# Side-chain preferences of a minibinder against an eL8/eL30/eS12/Gadd45 domain protein

A leucine midway along a target helix, ringed by aromatic side chains from the binder, marks the site examined here. The target is a ribosomal protein eL8/eL30/eS12/Gadd45 domain-containing protein from Clupeiformes, and its partner is an 89-residue minibinder with four helices. All structures and outcomes are computed, and none is measured.

Target sequence: SRHAGRAADYSDNQKFSIDLRTSAMLNAGRTLKEALVNAHADGRVTVGVYECAKIMNDDPDSVAFCVLATDDAFQCDVALQIHFTLIQAFCFDNDISIVRVSDTQRLAEIVGDKSGDLEDAHCVLITNPAEGSWEDPALEKLHLFCEESCRLNDWVPEITLPER

Starting binder: EEEPDEEYNEEEIEELLRRLRRFLRRWRVREAESFAELVRRYLRHPEGFSEEFRRIMRDFVRAFKLMLRRGMSISELFREYFRRERERQ

Co-folded model of the target and the binder:
């Protein structure tokens, strides 16, 4: 086998990984929206603290991603503070990628209906697709985003969702 | 019908908070000191909180104390707390 060919293949793999990581850092809001839209269309979104906790308890390996909404209501709701504390610790212990958003209404619009009828849209999970199904590259980008944020000591990083 | 909140003296409160702070830091919980102060306020003056919050906090404190006594993992603590809460829903 050619030495130059092996070197080029090796360099291309490293460049591809670096490019994907850079893209995730630059476009986190759009990437999160894309992942949420795709998962919602595929029926892989769960909304609500208790609903999400049930899935986490029953099958933590099925959880691909977690989103917490830390808006003004969160700051005034001591029950949400308890629940978010436990969810954060759980995610850290189980290596579940987790981010926070401040715009709960926008999150609810993406994963529900326009009215935001999901009053408990403070916790949203994306679960893994069925084996052999299309894998969403946005989820891979989000994993890389969370890895880089953690390396920079920003555990549970904030993402700003794009406007409509 | 509703269980009364347990009463704690200051020594018990400070010991529980010390263990809680160590737990929160070990597991990289954001705003660990803010949460610990919330728990402290509840333990000292539960009457200043809504019944829903007191119920939730009782479930958390009981699950946390069980974890300390038995050496439970984070996942076991999470499971025990949300089991209690799910039964109330």
């Amino acid at each position: 086998s050619r030495h130059a060919g092996r070197a080029a293949d090796y360099s291309d793999n490293q460049k591809f990984s670096i490019d994907l990581r850079t893209s995730a850092m630059l476009n986190a809001g759009r990437t999160l929206k894309e992942a949420l839209v795709n998962a919602h269309a595929d029926g892989r979104v769960t909304v609500g603290v208790y609903e999400c906790a049930k899935i986490m308890n029953d099958d933590p390996d099925s959880v691909a991603f977690c989103v917490l909404a830390t808006d003004d209501a969160f700051q005034c709701d001591v029950a949400l503070q308890i629940h978010f504390t436990l969810i954060q610790a759980f995610c850290f212990d189980n290596d579940i990628s987790i981010v926070r958003v401040s715009d709960t209404q926008r999150l609810a619009e993406i994963v529900g209906d326009k009215s935001g009828d999901l009053e408990d849209a403070h916790c949203v999970l994306i679960t893994n697709p069925a084996e052999g199904s299309w894998e969403d590259p946005a989820l891979e980008k989000l994993h890389l985003f969370c890895e880089e944020s953690c390396r920079l000591n920003d555990w549970v990083p904030e993402i700003t969702l794009p406007e409509r | 019908e509703e269980e009364p909140d347990e009463e704690y003296n200051e020594e018990e409160i400070e010991e529980l908070l010390r263990r809680l702070r160590r737990f929160l830091r070990r597991w990289r919980v954001r705003e660990a000191e803010s949460f610990a102060e919330l728990v402290r306020r509840y333990l000292r003056h539960p009457e200043g909180f809504s019944e829903e919050f007191r119920r939730i906090m009782r479930d958390f404190v009981r699950a946390f104390k069980l974890m300390l006594r038995r050496g439970m993992s984070i996942s076991e603590l999470f499971r025990e707390y949300f089991r209690r809460e799910r039964e109330r829903q």

Each trial alters the baseline, the best design up to that point, and is compared with it. Substitutions are always in the binder and are carried forward only when they improve on the baseline.

## Trial 1: p.Val29Ile

Binder Val29, in the loop after helix 1, rests against target Thr85. The substitution gives a better predicted binder and joins the baseline. Ile29 meets the same threonine, so the contacts do not explain the gain, although the extra carbon may fill the space more snugly.

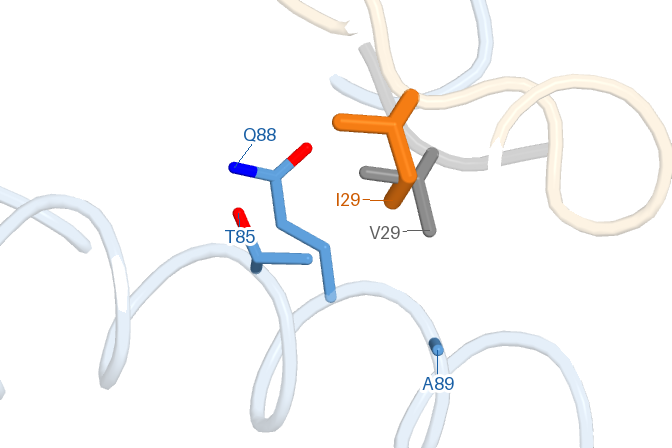
The p.Val29Ile substitution, with the old side chain gray, the new one orange, and target Thr85, Gln88 and Ala89 blue. Here and below, any dashes link polar atoms that lie close in one sampled model; the text follows the consensus of the predictions, so the two can differ.

## Trial 2: p.Phe78Ile

Binder Phe78 projects from helix 4 into a largely nonpolar pocket formed by target Ala53, Met56, Asn57, Leu86, Ile87 and Phe90. In this variant, the modelled interaction is greatly weakened, and Phe78 stays. Ile78 reaches only Leu86 and Phe90, while binder Phe82 loses touch with target Val49. A short, β-branched side chain probably leaves much of the pocket empty.

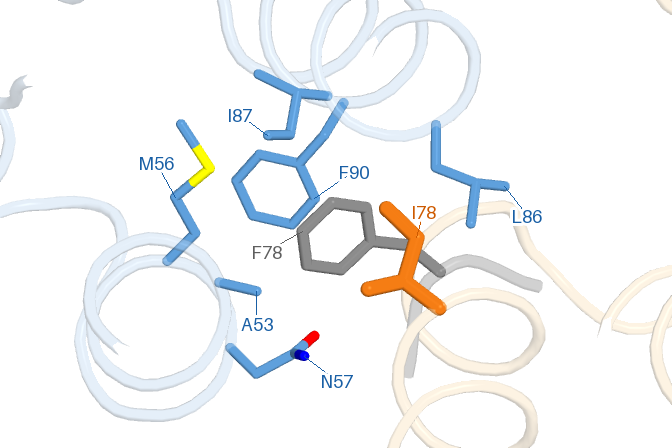
The p.Phe78Ile substitution among target Ala53, Met56, Asn57, Leu86, Ile87 and Phe90.

## Trial 3: p.Phe78Leu

Leucine replaces the same ring, which bridges the target helices bearing Met56 and Leu86. Predicted affinity stands far below that of the baseline, and the change is dropped. Leu78 touches target Ala53, Leu86 and Phe90 but misses Met56, Asn57 and Ile87, and binder Ile74 gains contact with Phe90. Since leucine suits helices well, the likelier problem is insufficient reach and surface.

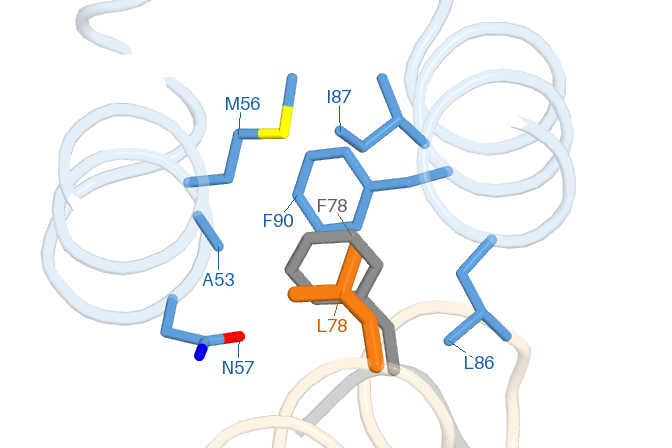
The p.Phe78Leu substitution with target Ala53, Met56, Asn57, Leu86, Ile87 and Phe90.

## Trial 4: p.Phe78Met

Unbranched methionine takes the place of binder Phe78 in the same pocket. The result is a worse predicted binder, though the loss is smaller than with isoleucine or leucine, and phenylalanine is retained. Met78 keeps target Met56, Leu86, Ile87 and Phe90 but gives up Ala53 and Asn57. Binder Phe35 and Phe60 also part from target Gln81 and Leu86, respectively. Reaching Met56 and Ile87, which both branched residues miss, may soften the penalty.

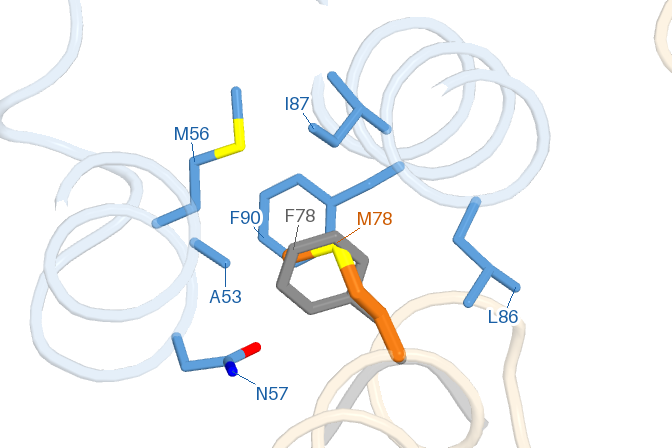
The p.Phe78Met substitution beside target Ala53, Met56, Asn57, Leu86, Ile87 and Phe90.

## Trial 5: p.Ile74Pro

Binder Ile74, at the start of helix 4, lies against target Ala89 and Asp93. In this variant, the computed interaction is strengthened, and the proline is adopted. Pro74 keeps both partners, and neighbouring binder Ser75 adds a hydrogen bond from its backbone to Asp93. Proline is well accommodated at the beginning of a helix, where its rigidity may hold the first turn in position for the target carboxylate.

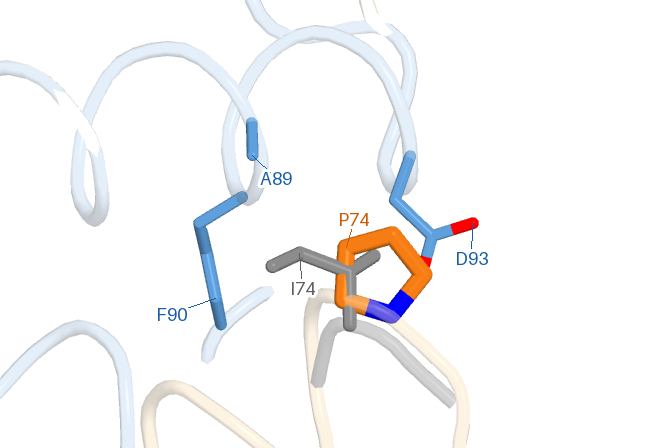
The p.Ile74Pro substitution near target Ala89, Phe90 and Asp93.

## Trial 6: p.Phe53Leu

Binder Phe53, in helix 3, touches target Val78. Predicted affinity stands level with that of the baseline, which is kept. Leu53 meets the same valine, suggesting that this small nonpolar contact does not need an aromatic ring.

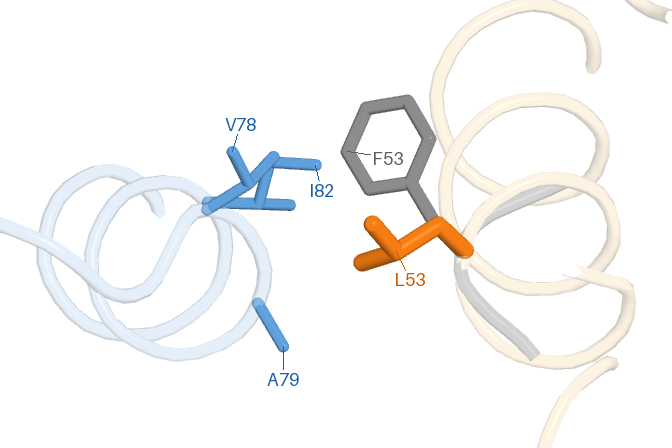
The p.Phe53Leu substitution with target Val78, Ala79 and Ile82.

## Trial 7: p.Arg79Lys

Binder Arg79, in helix 4, lies alongside target Asn57. The substitution brings essentially no change in predicted binding and is set aside. Lys79 preserves both the contact and the positive charge, so the guanidinium group appears to add little here.

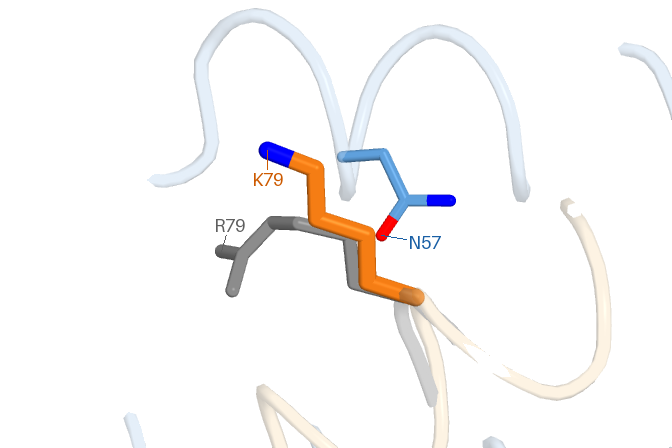
The p.Arg79Lys substitution beside target Asn57.

## Trial 8: p.Trp27Thr/p.Phe53Glu/p.Ile56His

Binder Trp27, at the end of helix 1, covers target Ala89, Phe92 and Asp93. In helix 3 of the current baseline, Phe53 touches target Val78 and Ile56 touches target Ile82. In the combined variant, the predicted interaction is strengthened, and all three substitutions enter the baseline.

Thr27 retains Ala89 and Phe92, Glu53 stays against Val78, and His56 meets target Ala79. Binder Leu38 and Phe49 pick up target Gln81 and Val78, respectively, and the backbone of binder Arg30 regains a hydrogen bond to target Gln88 seen in the starting design. Trading bulky nonpolar groups for polar ones may let the edges of the interface settle better, but no single substitution can be credited.

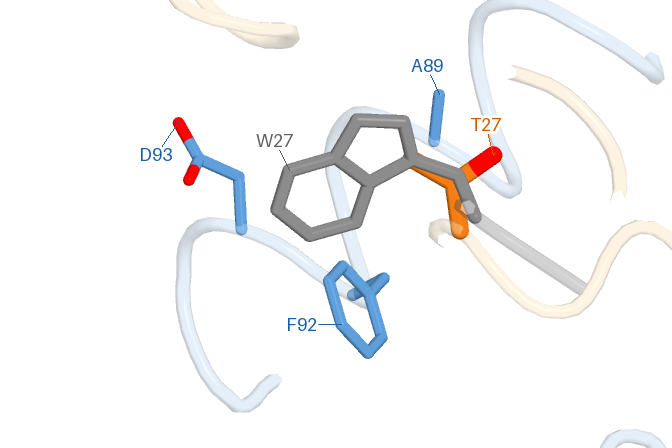
The p.Trp27Thr substitution with target Ala89, Phe92 and Asp93.

## Trial 9: p.Asp59Glu

Binder Asp59, in helix 3, has no persistent contact with the target. Computed affinity is about level with that of the baseline, so aspartate remains. Glu59 likewise finds no steady partner, as might be expected of a conservative change outside the interface. Elsewhere, binder Phe82 and Glu85 gain packing against target Leu86 and Tyr50, respectively, while binder Arg86 approaches the similarly charged target Lys54.

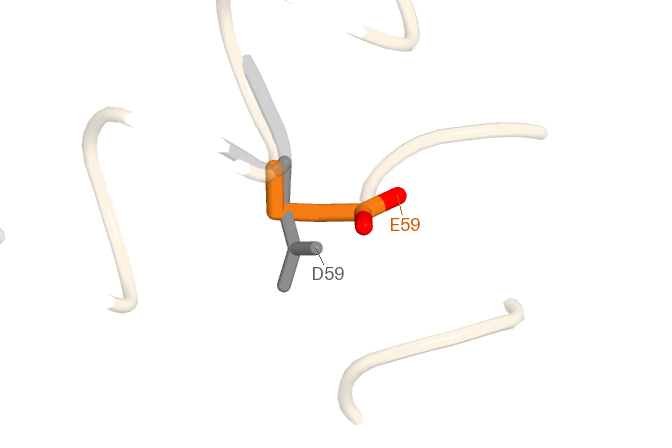
The p.Asp59Glu substitution, with no target residue near enough to be drawn.

## Trial 10: p.Tyr81Val

Binder Tyr81, in helix 4, contacts target Ile82, His83 and Leu86 and forms a hydrogen bond with the histidine. The prediction is no appreciable change in binding, and the tyrosine is kept. Val81 touches only Leu86, but binder Glu85 now meets His83 and hydrogen-bonds to it, which may offset the loss. Target Asn57 also exchanges its contact with binder Phe78 for a hydrogen bond with binder Arg79.

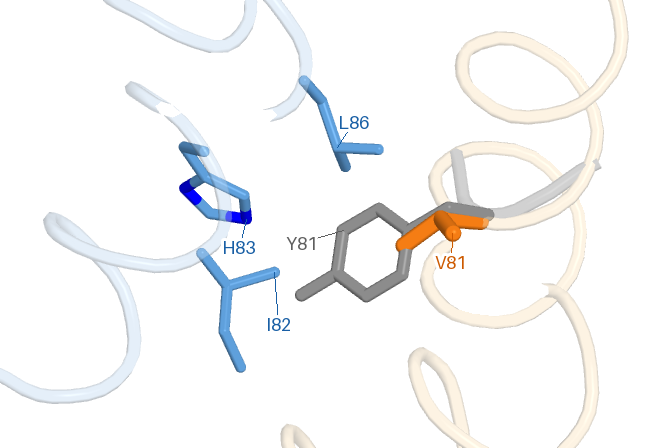
The p.Tyr81Val substitution near target Ile82, His83 and Leu86.

## Trial 11: p.Arg28Val

Binder Arg28, in the loop after helix 1, leans on target Phe92 and Trp155. In this variant, the modelled interaction is preserved, and the baseline stands. Val28 touches both rings, which suggests that a small hydrocarbon surface serves them about as well as a long, charged side chain.

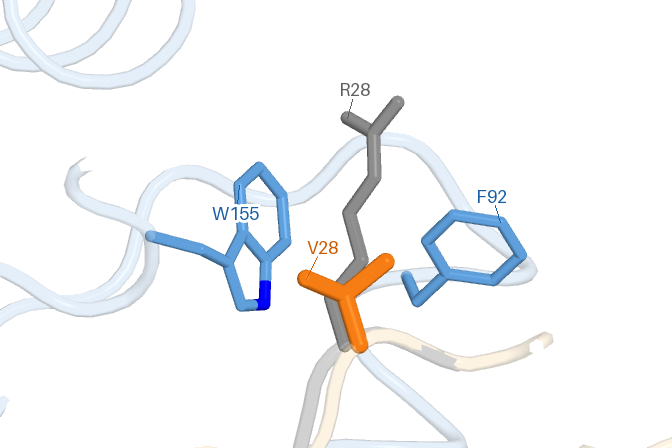
The p.Arg28Val substitution beside target Phe92 and Trp155.

## Trial 12: p.Phe23Trp/p.Glu31Arg/p.Glu53His

Binder Phe23 in helix 1, Glu31 in the following loop and Glu53 in helix 3 touch target Ala89, Phe74 and Val78, respectively. Predicted affinity stays level with that of the baseline, and the set is not adopted. Trp23 and His53 keep the existing partners, while Arg31 leaves Phe74 and hydrogen-bonds to target Gln75. Binder Arg30 loses its salt bridge with target Asp154. These changes may cancel, or each may matter little.

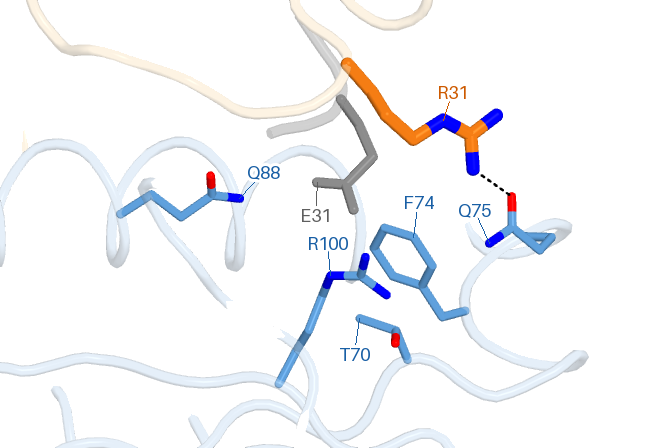
The p.Glu31Arg substitution with target Thr70, Phe74, Gln75, Gln88 and Arg100.

## Trial 13: p.Thr27Tyr/p.Ile29Tyr/p.Phe60Met

Binder Thr27 touches target Ala89 and Phe92, and binder Ile29 now lies against target Thr85, Gln88 and Ala89. Binder Phe60, in helix 3, covers target Ile82 and Leu86. Together the substitutions bring no real change in predicted binding, and none is retained.

Tyr27 keeps its partners and adds a backbone hydrogen bond to Gln88. Tyr29 contacts target Phe84 and Thr85 and hydrogen-bonds to the side chain and backbone of target Gln81, while Met60 touches only Ile82. Nearby, binder Leu24 gains Thr85, and binder Arg28 loses Phe92 but takes over the backbone bond to Gln88 from binder Arg30. Arg30 trades its salt bridge with target Asp154 for a hydrogen bond to the backbone of target Val156. The loop apparently finds a different arrangement with no net advantage in this combination.

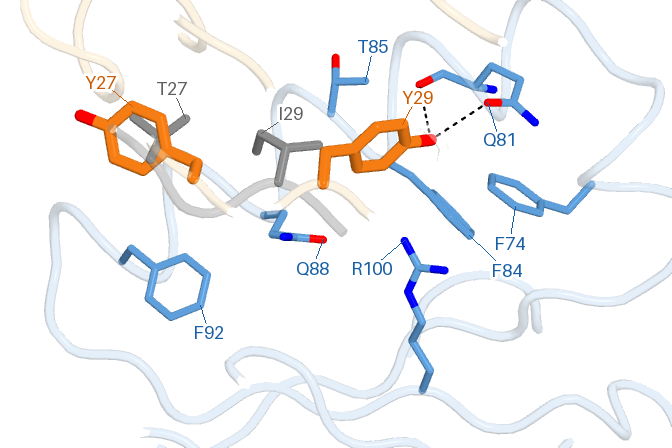
The p.Thr27Tyr/p.Ile29Tyr substitutions with target residues including Gln81, Phe84, Thr85, Gln88 and Phe92.

## Trial 14: p.Phe60Val

Binder Phe60, which covers target Ile82 and Leu86, is changed alone. In this variant, the computed interaction is preserved, and the baseline is unchanged. Val60 still touches both residues, so a modest nonpolar side chain seems sufficient for this aliphatic patch.

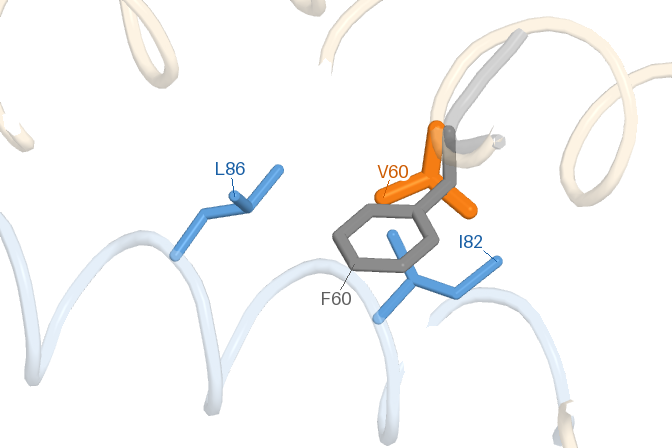
The p.Phe60Val substitution beside target Ile82 and Leu86.

## Trial 15: p.Arg30Lys/p.Phe60Met/p.Tyr81Val

Binder loop residue Arg30 forms a salt bridge with target Asp154, touches target Val156 and the like-charged Arg100, and bonds through its backbone to target Gln88. Binder Phe60 and Tyr81 share target Ile82 and Leu86, with Tyr81 also bonded to target His83. Expected affinity stands level with that of the baseline, which is retained.

Lys30 reproduces the arginine's contacts, whereas Met60 keeps only Ile82 and Val81 only Leu86. Binder Glu85 again touches and hydrogen-bonds to His83, possibly standing in for the tyrosine.

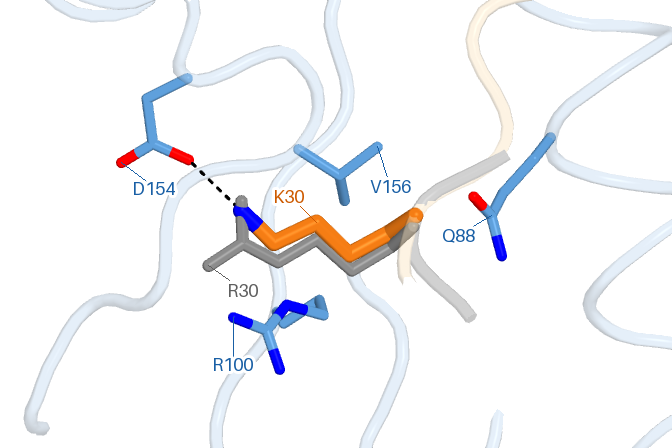
The p.Arg30Lys substitution among target Gln88, Arg100, Asp154 and Val156.

## Trial 16: p.Phe35Ser

Binder Phe35, in helix 2, lies across target Gln81, Ile82 and Thr85. The substitution leaves predicted binding about the same and is not carried forward. Ser35 gives up that packing and hydrogen-bonds to Thr85. Because this patch is partly polar, a hydroxyl group may compensate for the missing ring.

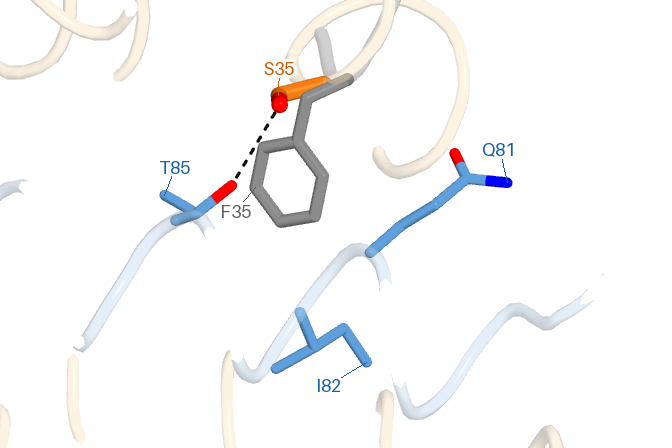
The p.Phe35Ser substitution near target Gln81, Ile82 and Thr85.

## Trial 17: p.Phe23Val/p.Arg30Met/p.Arg79Leu

Binder Phe23 and Arg79 touch target Ala89 and Asn57, respectively, while binder Arg30 pairs with target Asp154 beside target Arg100 and Val156. In this variant, the predicted interaction is preserved, and the baseline stays.

Val23 has no lasting target contact, and Leu79 remains against Asn57. Met30 touches target Thr70 and Gln88 and keeps the backbone bond to the latter. Binder Glu31 gains a hydrogen bond to target Gln75, while binder Phe78 loses Asn57. Removing the charge at position 30 eliminates both an attraction and a likely repulsion, which may balance.

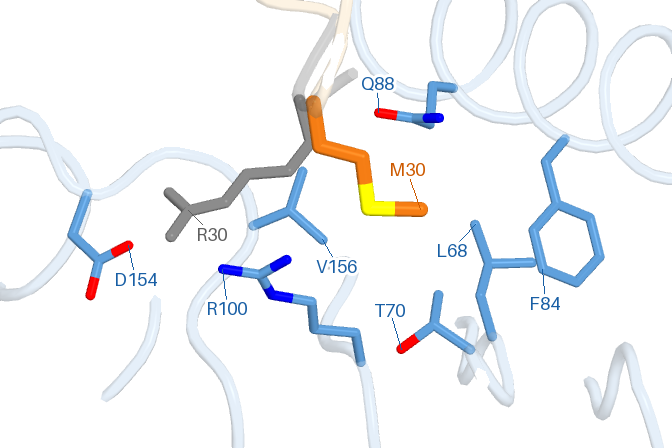
The p.Arg30Met substitution with target residues including Thr70, Gln88, Arg100, Asp154 and Val156.

## Trial 18: p.Arg30Tyr

Binder Arg30, close to the oppositely charged target Arg100 and Asp154, is replaced alone. Modelled affinity stands level with that of the baseline, and arginine is kept. Tyr30 lacks the salt bridge but touches target Thr70 and Arg100, hydrogen-bonds to the latter, and retains the backbone bond to target Gln88. Target Asn57 gains a hydrogen bond with binder Arg79 and loses contact with binder Phe78. This mixed-charge surface appears to accept a neutral side chain as readily as a positive one.

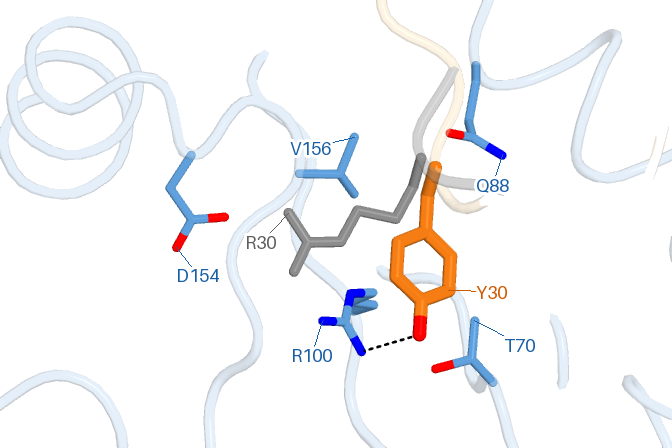
The p.Arg30Tyr substitution among target Thr70, Gln88, Arg100, Asp154 and Val156.

## The best design and what the predictions favor

The best design of the series carries p.Trp27Thr/p.Val29Ile/p.Phe53Glu/p.Ile56His/p.Ile74Pro. It is predicted to be a far better binder than the starting design, and its interface is modelled with confidence.

Final binder: EEEPDEEYNEEEIEELLRRLRRFLRRTRIREAESFAELVRRYLRHPEGFSEEERRHMRDFVRAFKLMLRRGMSPSELFREYFRRERERQ

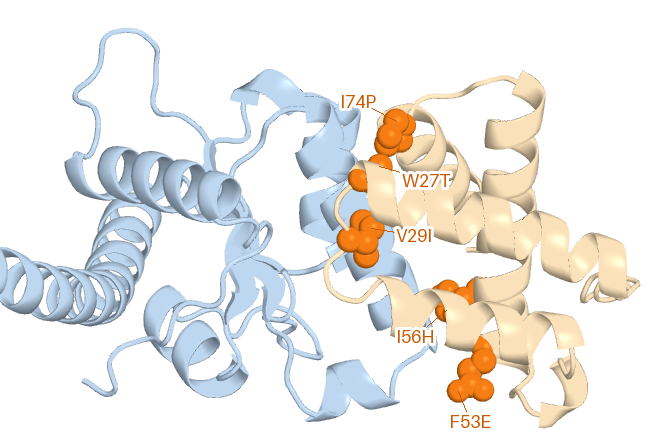
The whole final complex, with the target pale blue, the binder pale orange, and side chains that differ from the start as orange spheres.

The predictions most clearly favor phenylalanine at binder position 78, filling the pocket between target Ala53, Met56 and Asn57 on one side and Leu86, Ile87 and Phe90 on the other. They also favor proline over isoleucine at position 74, where helix 4 begins and binder Ser75 hydrogen-bonds to target Asp93 and Asn94. Binder Leu77, Phe82 and Glu85 extend this face across target Leu86, His83 and Tyr50, although these three and Ser75 are not varied.

Beyond helix 4, the models prefer isoleucine to valine at binder position 29, against target Thr85, and prefer binder Thr27, Glu53 and His56 as a group to their nonpolar predecessors. Several other contact positions are permissive: the binder tolerates valine at 28, 60 or 81, serine at 35, tyrosine at 30 and lysine at 79, so neither large rings nor the salt bridge to target Asp154 appear necessary there. The change to avoid is an aliphatic replacement for Phe78, since methionine lowers predicted affinity and branched leucine or isoleucine lowers it much further.